Single substitutions in an 86-residue minibinder against a TfoX C-terminal domain-containing protein

The target is the TfoX C-terminal domain-containing protein from Saccharospirillum, in a sequence that may be one domain of the full protein.

Target sequence: MLIKKLKGLGPKSAQMLLSIGIRSREDLERIGPVRAYALLQQEQPATTSLNLLYAMVGALENRHWASITHEEKARLLMELESYKELNSVLKDSDPDAQL

Starting binder sequence: MSKREKALKLLKKLVRKLQKIMGRPSEEEIEEFEEIAREIERMRPSEEIREAVRLLRRAMRAAVSGGAYRPPFRQLFRVLRRVLRR

Co-folded model of the target and the binder:
Amino acid sequence: MLIKKLKGLGPKSAQMLLSIGIRSREDLERIGPVRAYALLQQEQPATTSLNLLYAMVGALENRHWASITHEEKARLLMELESYKELNSVLKDSDPDAQL
Amino acid sequence: MSKREKALKLLKKLVRKLQKIMGRPSEEEIEEFEEIAREIERMRPSEEIREAVRLLRRAMRAAVSGGAYRPPFRQLFRVLRRVLRR
């Protein structure tokens, strides 16, 4: 299924996700919203907002992004920060390491 | 490459596997995680590396628990930075 057909995602989100190699629901499920968001934030920091993270989660769960609770958002943010910290640990040990 | 260098390379691979499990857990990814962990342990590494493996296992189990366990990320990051320091 194309990204732009998912609930809460449109043509702009689809274009952003395509830029990191995500063109379908199946690609987004495989990579996961937290990793996808981290890659987008690194590649397009000026245009990547937390609402996009919530929208990706909602799209995969067939939920409107506004229905994502404060508790769910806090968990997602903790996961994002932990993911980024693990990347930082790996990068500090090997300057050529990738996300 | 030295025994320590090989163990640290596998440890980095284990960290990347944890990151994949955090994103989308699957039985295949969990089994691969455990196989890498056992490979590191078979090398009889330093206590510091063994501690890192134990903490990575706890973090992996927390990630698959759906919130039943808190990940030990604070201690994990501290140990990883010390073990992987150049």

All structures and outcomes below are computed, not measured: each effect is read from a structure prediction model's view of the interface, and no experiment has confirmed any of them.

1. As for glutamate in place of Val15, the binder ends up binding worse, by prediction. Val15 lies on helix 1 of the binder and, in the starting design, rests against Leu86 and Leu90 on a helix of the target. The model does not settle on a reliable placement for Glu15, so its new contacts cannot be read. A likely reason for the drop is that a charged side chain is poorly suited to a site lined by two leucines. The starting design remains the working design.

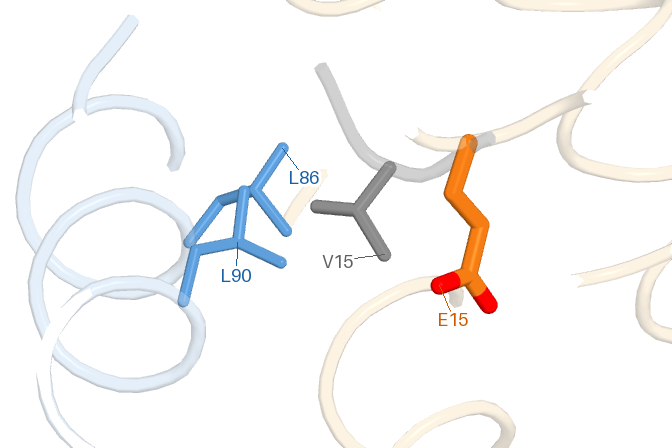
Glutamate (orange) in place of Val15 (gray) on the binder, with target residues Leu86 and Leu90 in blue. In every panel, a dashed line is a polar contact in that particular model; the description keeps to bonds found in a majority of the models.

2. In silico, valine in place of Leu80 should lower affinity for the target. Leu80 is on helix 4 of the binder, where it makes a hydrophobic contact with the target's Val89. The variant has no dependable modelled position for Val80, so whether that contact survives is unknown. Valine is just as nonpolar but shorter, and the loss of reach may be what costs the design here. Leucine stays at this position.

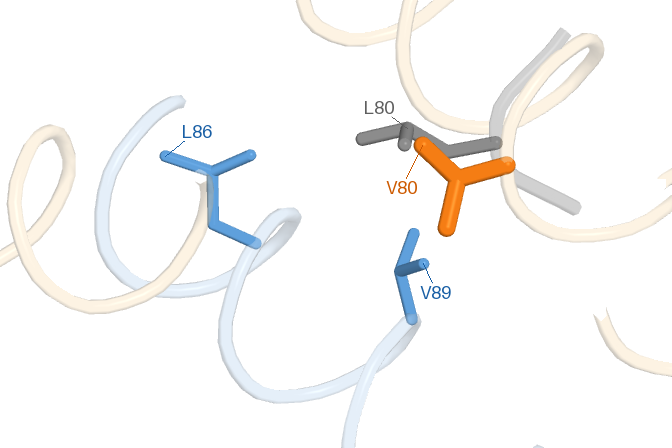
Valine in place of Leu80, with the variant laid onto the earlier design's pose and target residues Leu86 and Val89 shown.

3. So, the variant with tyrosine in place of Arg24 versus the working design: the variant is predicted to bind much tighter. Arg24 sits in the loop after helix 1 and makes only marginal contact with Glu29 and Arg30 of the target. Tyr24 instead lies against the target's Glu29, Pro33 and Leu60, and the binder's Pro71 now also reaches the target's Met78. The gain plausibly comes from an aromatic ring finding nonpolar partners in Pro33 and Leu60 that the charged arginine did not use. This substitution is carried forward, and the Tyr24 variant becomes the working design.

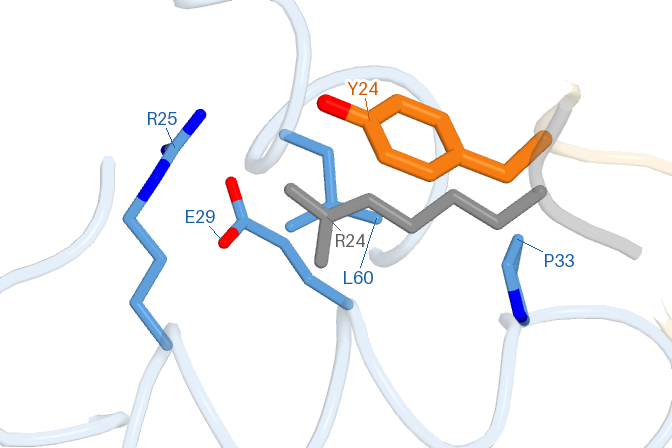
Tyrosine in place of Arg24, with the old binder laid onto the new pose and target residues Arg25, Glu29, Pro33 and Leu60 shown.

4. Note on phenylalanine in place of Arg70: predicted binding goes down. Arg70 belongs to the loop leading into helix 4 and has no lasting contact with the target. Phe70 does gain one, lying against the target's Met78 and Glu79, while the binder's Leu18 and Leu80 pick up Leu86 and Val89. In exchange, Pro71 and Phe73 of the binder both lose their contact with Met78. The new ring may simply displace neighbors that already used this methionine. The substitution is not kept.

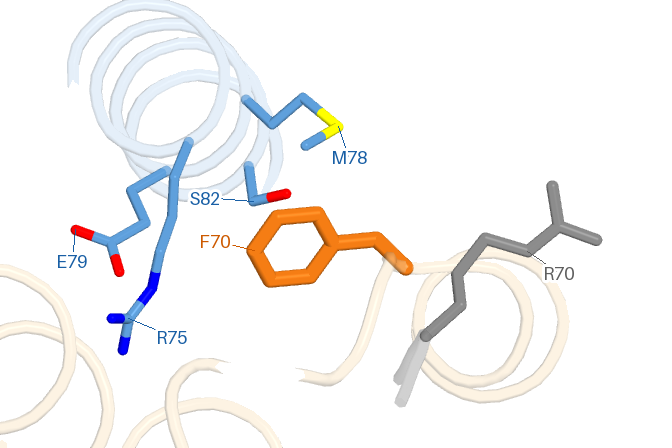
Phenylalanine in place of Arg70, with the old binder laid onto the new pose and target residues Arg75, Met78, Glu79 and Ser82 shown.

5. The interaction made by the variant with methionine in place of Gln19 loses strength against the working design, according to the model. Gln19, on helix 1, has its side chain hydrogen-bonded to the backbone of the target's Tyr83 and also to Asn87, while lying against Tyr83 and Leu86. Met19 still packs against Tyr83 and Leu86, and against Asn87 as well, but both hydrogen bonds are gone. Methionine fills similar space without the polar amide, which probably accounts for the loss. Glutamine is retained.

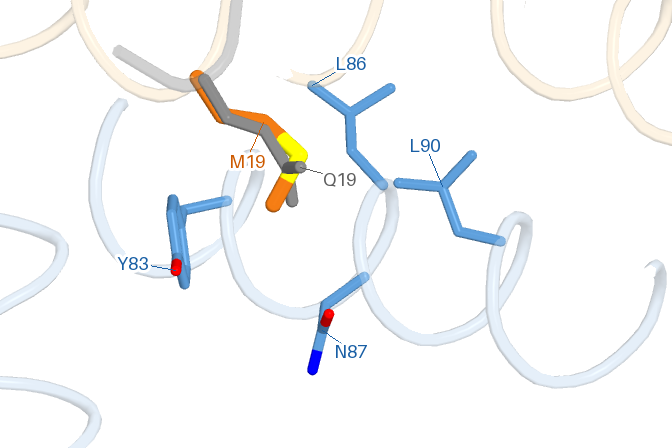
Methionine in place of Gln19, with target residues Tyr83, Leu86, Asn87 and Leu90 shown.

6. Against the target, the variant with alanine in place of Arg70 is predicted to perform worse than the working design. This is the loop position already tested with phenylalanine, where the arginine has no steady partner on the target. Ala70 comes only within grazing distance of the target's Met78, and no other contact is seen to change. The contacts therefore do not explain the result, and what Arg70 contributes remains open. The arginine stays.

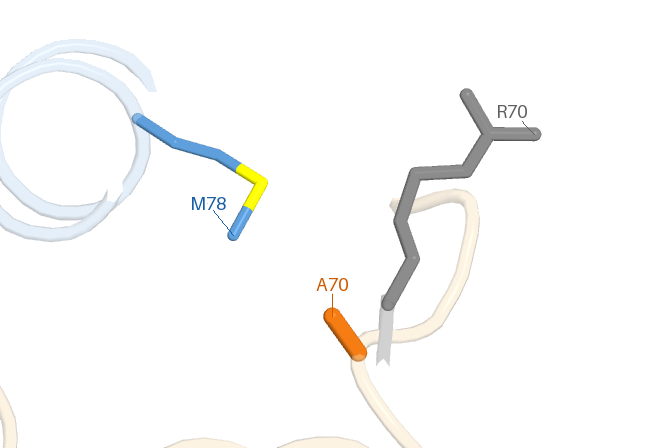
Alanine in place of Arg70, with target residue Met78 shown.

7. As for alanine in place of Val15, the binder ends up binding much worse in the model's estimate. Val15 spans Leu86 and Leu90 of the target; Ala15 keeps Leu90 but no longer meets Leu86. Other changes accompany this. The binder's Lys12 gains a contact with the target's Asp94, whereas Gly23 loses its backbone hydrogen bond to Glu79 and Phe73 loses Met78. The smaller side chain presumably leaves part of the leucine surface uncovered, although the knock-on losses may matter as much. Valine is kept.

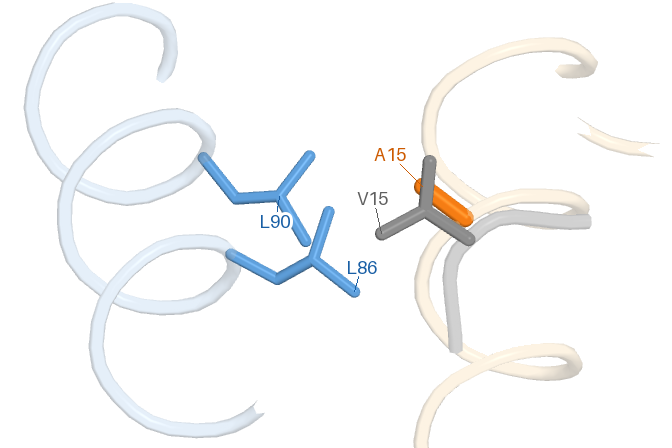
Alanine in place of Val15, with target residues Leu86 and Leu90 shown.

8. In silico, leucine in place of Val15 should lower affinity for the target by a large margin. Leucine is nonpolar, like the valine it replaces, and the facing residues are again the target's Leu86 and Leu90. Even so, the model gives no trustworthy position for Leu15, so the contacts offer no direct explanation. With the chemistry so similar, the difference may lie in size and shape, with the bulkier side chain fitting less well. Val15 remains in the working design.

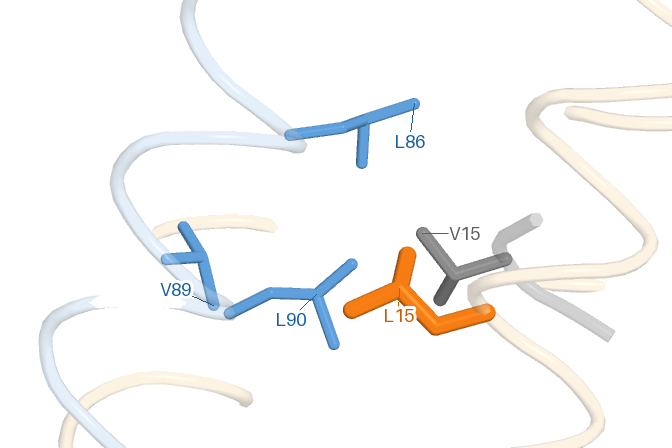
Leucine in place of Val15, with target residues Leu86, Val89 and Leu90 shown.

9. So, the variant with isoleucine in place of Ala63 versus the working design: the variant is expected to bind much tighter. Ala63 is on helix 3 and only just reaches the target's Glu79. Ile63 makes a fuller contact with that residue. Elsewhere, the binder's Met22 now lies against the target's Val34, and Tyr24 forms hydrogen bonds to Arg25 and to the backbone of Leu60. The larger nonpolar side chain probably fills space that alanine left open, and the added contacts of Met22 and Tyr24 may share in the gain. Isoleucine is carried forward alongside Tyr24, giving a new working design.

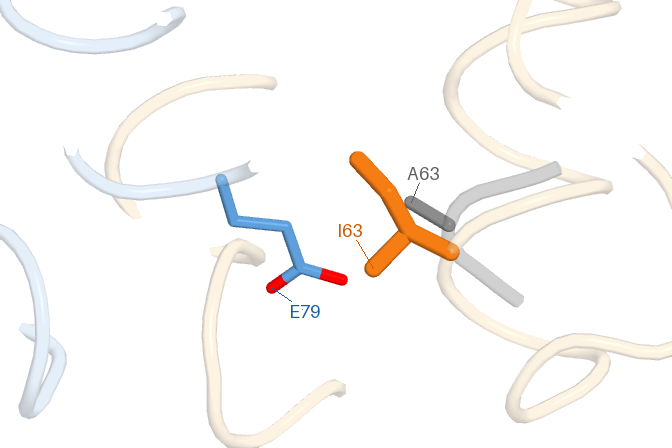
Isoleucine in place of Ala63, with target residue Glu79 shown.

10. Note on leucine in place of Lys20: predicted binding stays about where it was. Lys20, on helix 1, sits near the target's Arg35, an unfavorable pairing of two positive charges. Leu20 removes that charge and lies against the target's Ile31. Both changes look helpful on paper, yet they bring no clear predicted benefit, and the contacts do not show what offsets them. The working design keeps its lysine.

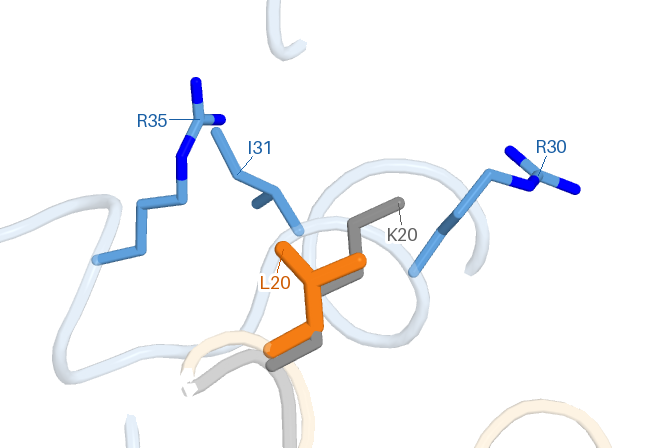
Leucine in place of Lys20, with target residues Arg30, Ile31 and Arg35 shown.

11. The interaction made by the variant with serine in place of Met22 loses much of its strength against the working design, as modelled. Met22 is in the loop after helix 1 and touches four target residues: Val34, Glu79, Ser82 and Tyr83. Ser22 has no well-defined placement, so none of these contacts can be confirmed in the variant. Serine is small and polar, and most likely cannot replace the broad nonpolar contact of methionine. Met22 stays.

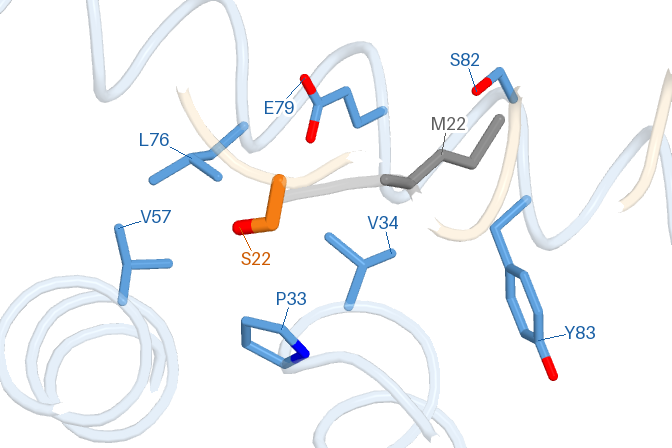
Serine in place of Met22, with target residues including Val34, Glu79, Ser82 and Tyr83 shown.

12. Against the target, the variant with isoleucine in place of Met22 is predicted to perform far worse than the working design. Ile22 still lies against the target's Val34, Glu79 and Tyr83 but misses Ser82. The binder's Leu18 gains Leu86, and the backbones of Ala62 and Ile63 gain hydrogen bonds to Arg75. Against that, the Gly23 backbone bond to Glu79 disappears, as do both hydrogen bonds of Tyr24. Isoleucine is nonpolar but shorter and branched, and it seems unable to hold the surrounding loop contacts as methionine does. The substitution is dropped.

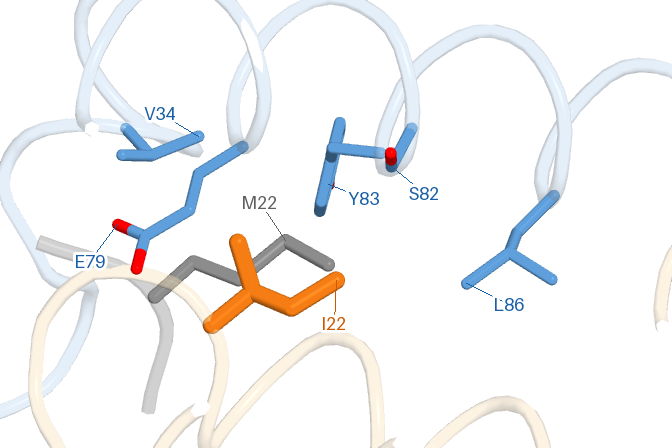
Isoleucine in place of Met22, with target residues Val34, Glu79, Ser82, Tyr83 and Leu86 shown.

13. As for glutamate in place of Gly23, the binder ends up binding much worse, again by prediction. Gly23 follows Met22 in the loop, and its backbone is hydrogen-bonded to the target's Glu79. The model cannot place Glu23 with any certainty, so the fate of that bond is unclear. The substitution puts a large, negatively charged side chain where there was none, close to a target residue of the same charge; crowding, repulsion or both could be responsible. Glycine is retained.

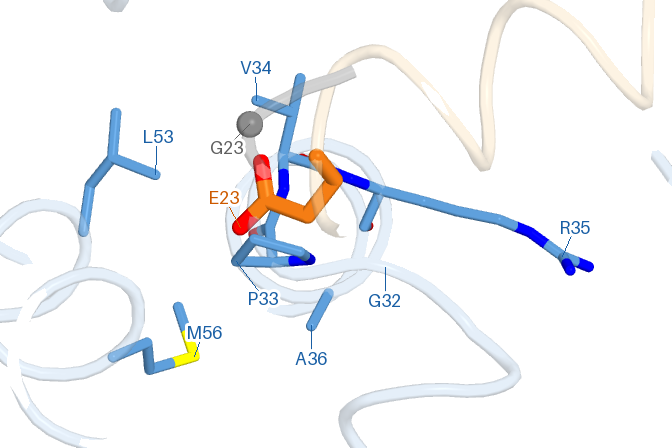
Glutamate in place of Gly23, with the variant laid onto the earlier design's pose and target residues including Gly32, Pro33, Val34 and Arg35 shown.

14. In silico, tyrosine in place of Gln19 should lower affinity for the target substantially. Tyr19 still lies against Tyr83 and Leu86 of the target, and its side chain forms a hydrogen bond to the backbone of Asn87. What it lacks is glutamine's hydrogen bond to the backbone of Tyr83. An aromatic ring with a single hydroxyl is a bulky stand-in for an amide, and it appears not to reproduce the same pair of polar contacts. Gln19 is kept.

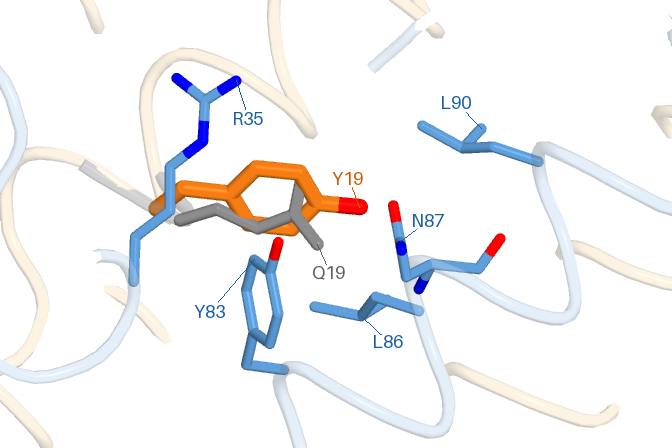
Tyrosine in place of Gln19, with target residues Arg35, Tyr83, Leu86, Asn87 and Leu90 shown.

15. So, the variant with valine in place of Met22 versus the working design: the variant is predicted to bind much weaker. The methionine it replaces meets Val34, Glu79, Ser82 and Tyr83 of the target. No reliable position emerges for Val22, and its contacts are left undetermined. Valine shares methionine's nonpolar character but is considerably shorter, so insufficient reach is a reasonable suspicion. Methionine holds its place.

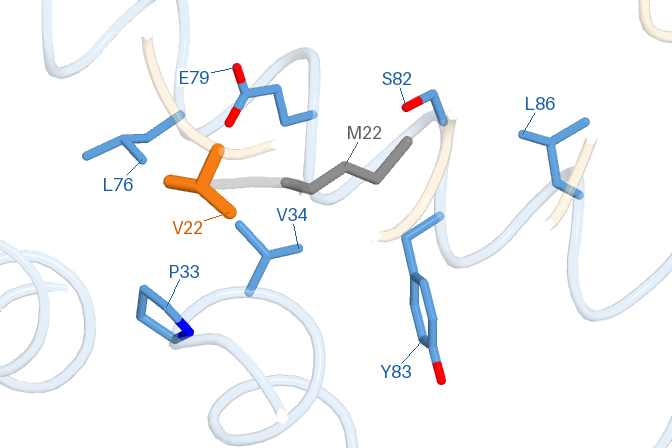
Valine in place of Met22, with target residues including Val34, Glu79, Ser82 and Tyr83 shown.

16. Note on isoleucine in place of Arg81: predicted binding goes down sharply. Arg81, on helix 4, forms a salt bridge with the target's Glu85 and also lies against Val89. Ile81 packs against Ser82, Glu85 and Leu86 instead, in a complex whose overall pose has shifted. An uncharged side chain cannot form the salt bridge, which is the likeliest cost, though the altered pose makes a residue-by-residue comparison uncertain. Arginine stays in the working design.

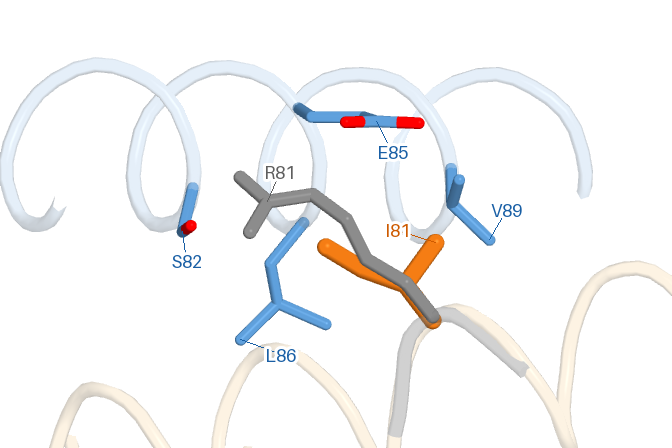
Isoleucine in place of Arg81, with the old binder laid onto the new pose and target residues Ser82, Glu85, Leu86 and Val89 shown.

17. The interaction made by the variant with alanine in place of Gly23 loses a great deal of strength against the working design, in the model's view. Ala23 comes only slightly near Ile31, Gly32 and Arg35 of the target, and the backbone hydrogen bond to Glu79 is lost. So are the contact between the binder's Met22 and Val34 and both hydrogen bonds of Tyr24. Since alanine adds just one methyl group, this loop position seems to have little tolerance for any side chain. Glycine remains.

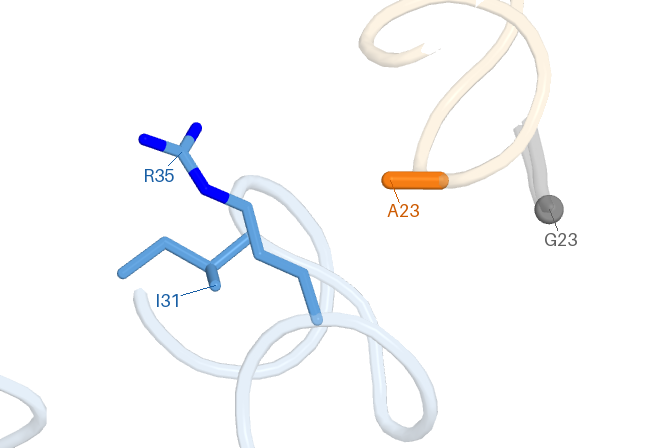
Alanine in place of Gly23, with the old binder laid onto the new pose and target residues Ile31 and Arg35 shown.

18. Against the target, the variant with asparagine in place of Gln19 is predicted to perform far worse than the working design. Asn19 carries the same amide group on a shorter side chain. It keeps the packing against Tyr83 and Leu86 and the hydrogen bond to Asn87, but not the one to the backbone of Tyr83. The shorter side chain probably falls short of that backbone. The substitution is not adopted.

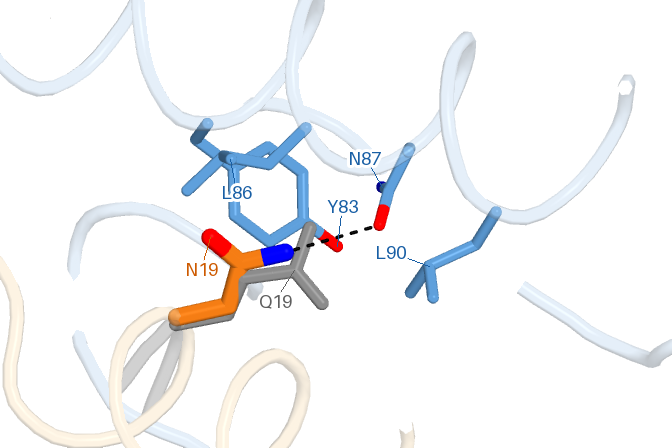
Asparagine in place of Gln19, with target residues Tyr83, Leu86, Asn87 and Leu90 shown.

The best design overall is therefore the one carrying tyrosine in place of Arg24 and isoleucine in place of Ala63. It is predicted to bind far better than the starting design, through an interface the model places with confidence.

Final binder sequence: MSKREKALKLLKKLVRKLQKIMGYPSEEEIEEFEEIAREIERMRPSEEIREAVRLLRRAMRAIVSGGAYRPPFRQLFRVLRRVLRR

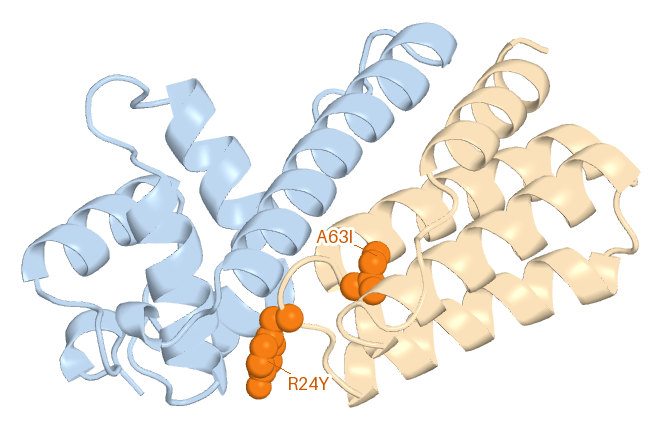
The whole final complex, with the target in pale blue, the binder in pale orange and the side chains that differ from the start as orange spheres.

Taken together, the predictions favor a binder that combines close nonpolar packing with a few well-placed polar contacts. On helix 1, position 15 faces the target's Leu86 and Leu90 and favors valine: a charged, a smaller and a bulkier replacement all score worse. Position 19 favors glutamine. Methionine, tyrosine and asparagine all keep the packing against Tyr83 and Leu86, yet all lose the hydrogen bond to the backbone of Tyr83, which makes that bond the best candidate for what matters there. Position 20 looks permissive, at least toward leucine.

In the loop that follows, position 22 favors the long, flexible, nonpolar methionine over serine, isoleucine or valine, and position 23 favors glycine, with even alanine costing a great deal. Position 24 favors tyrosine, whose ring meets the target's Pro33 and Leu60. On helix 3, position 63 favors isoleucine over alanine beside Glu79.

On helix 4, position 81 favors an arginine that can pair with the target's Glu85. Leucine is preferred to valine at position 80, although its contact with Val89 is absent from the final model, so the reason is less certain. Arg70, in the preceding loop, is best left alone for reasons the contacts do not reveal.

The changes to avoid are a charge facing the target's leucines, any side chain at position 23, and new packing that costs existing contacts, as may happen with phenylalanine at position 70.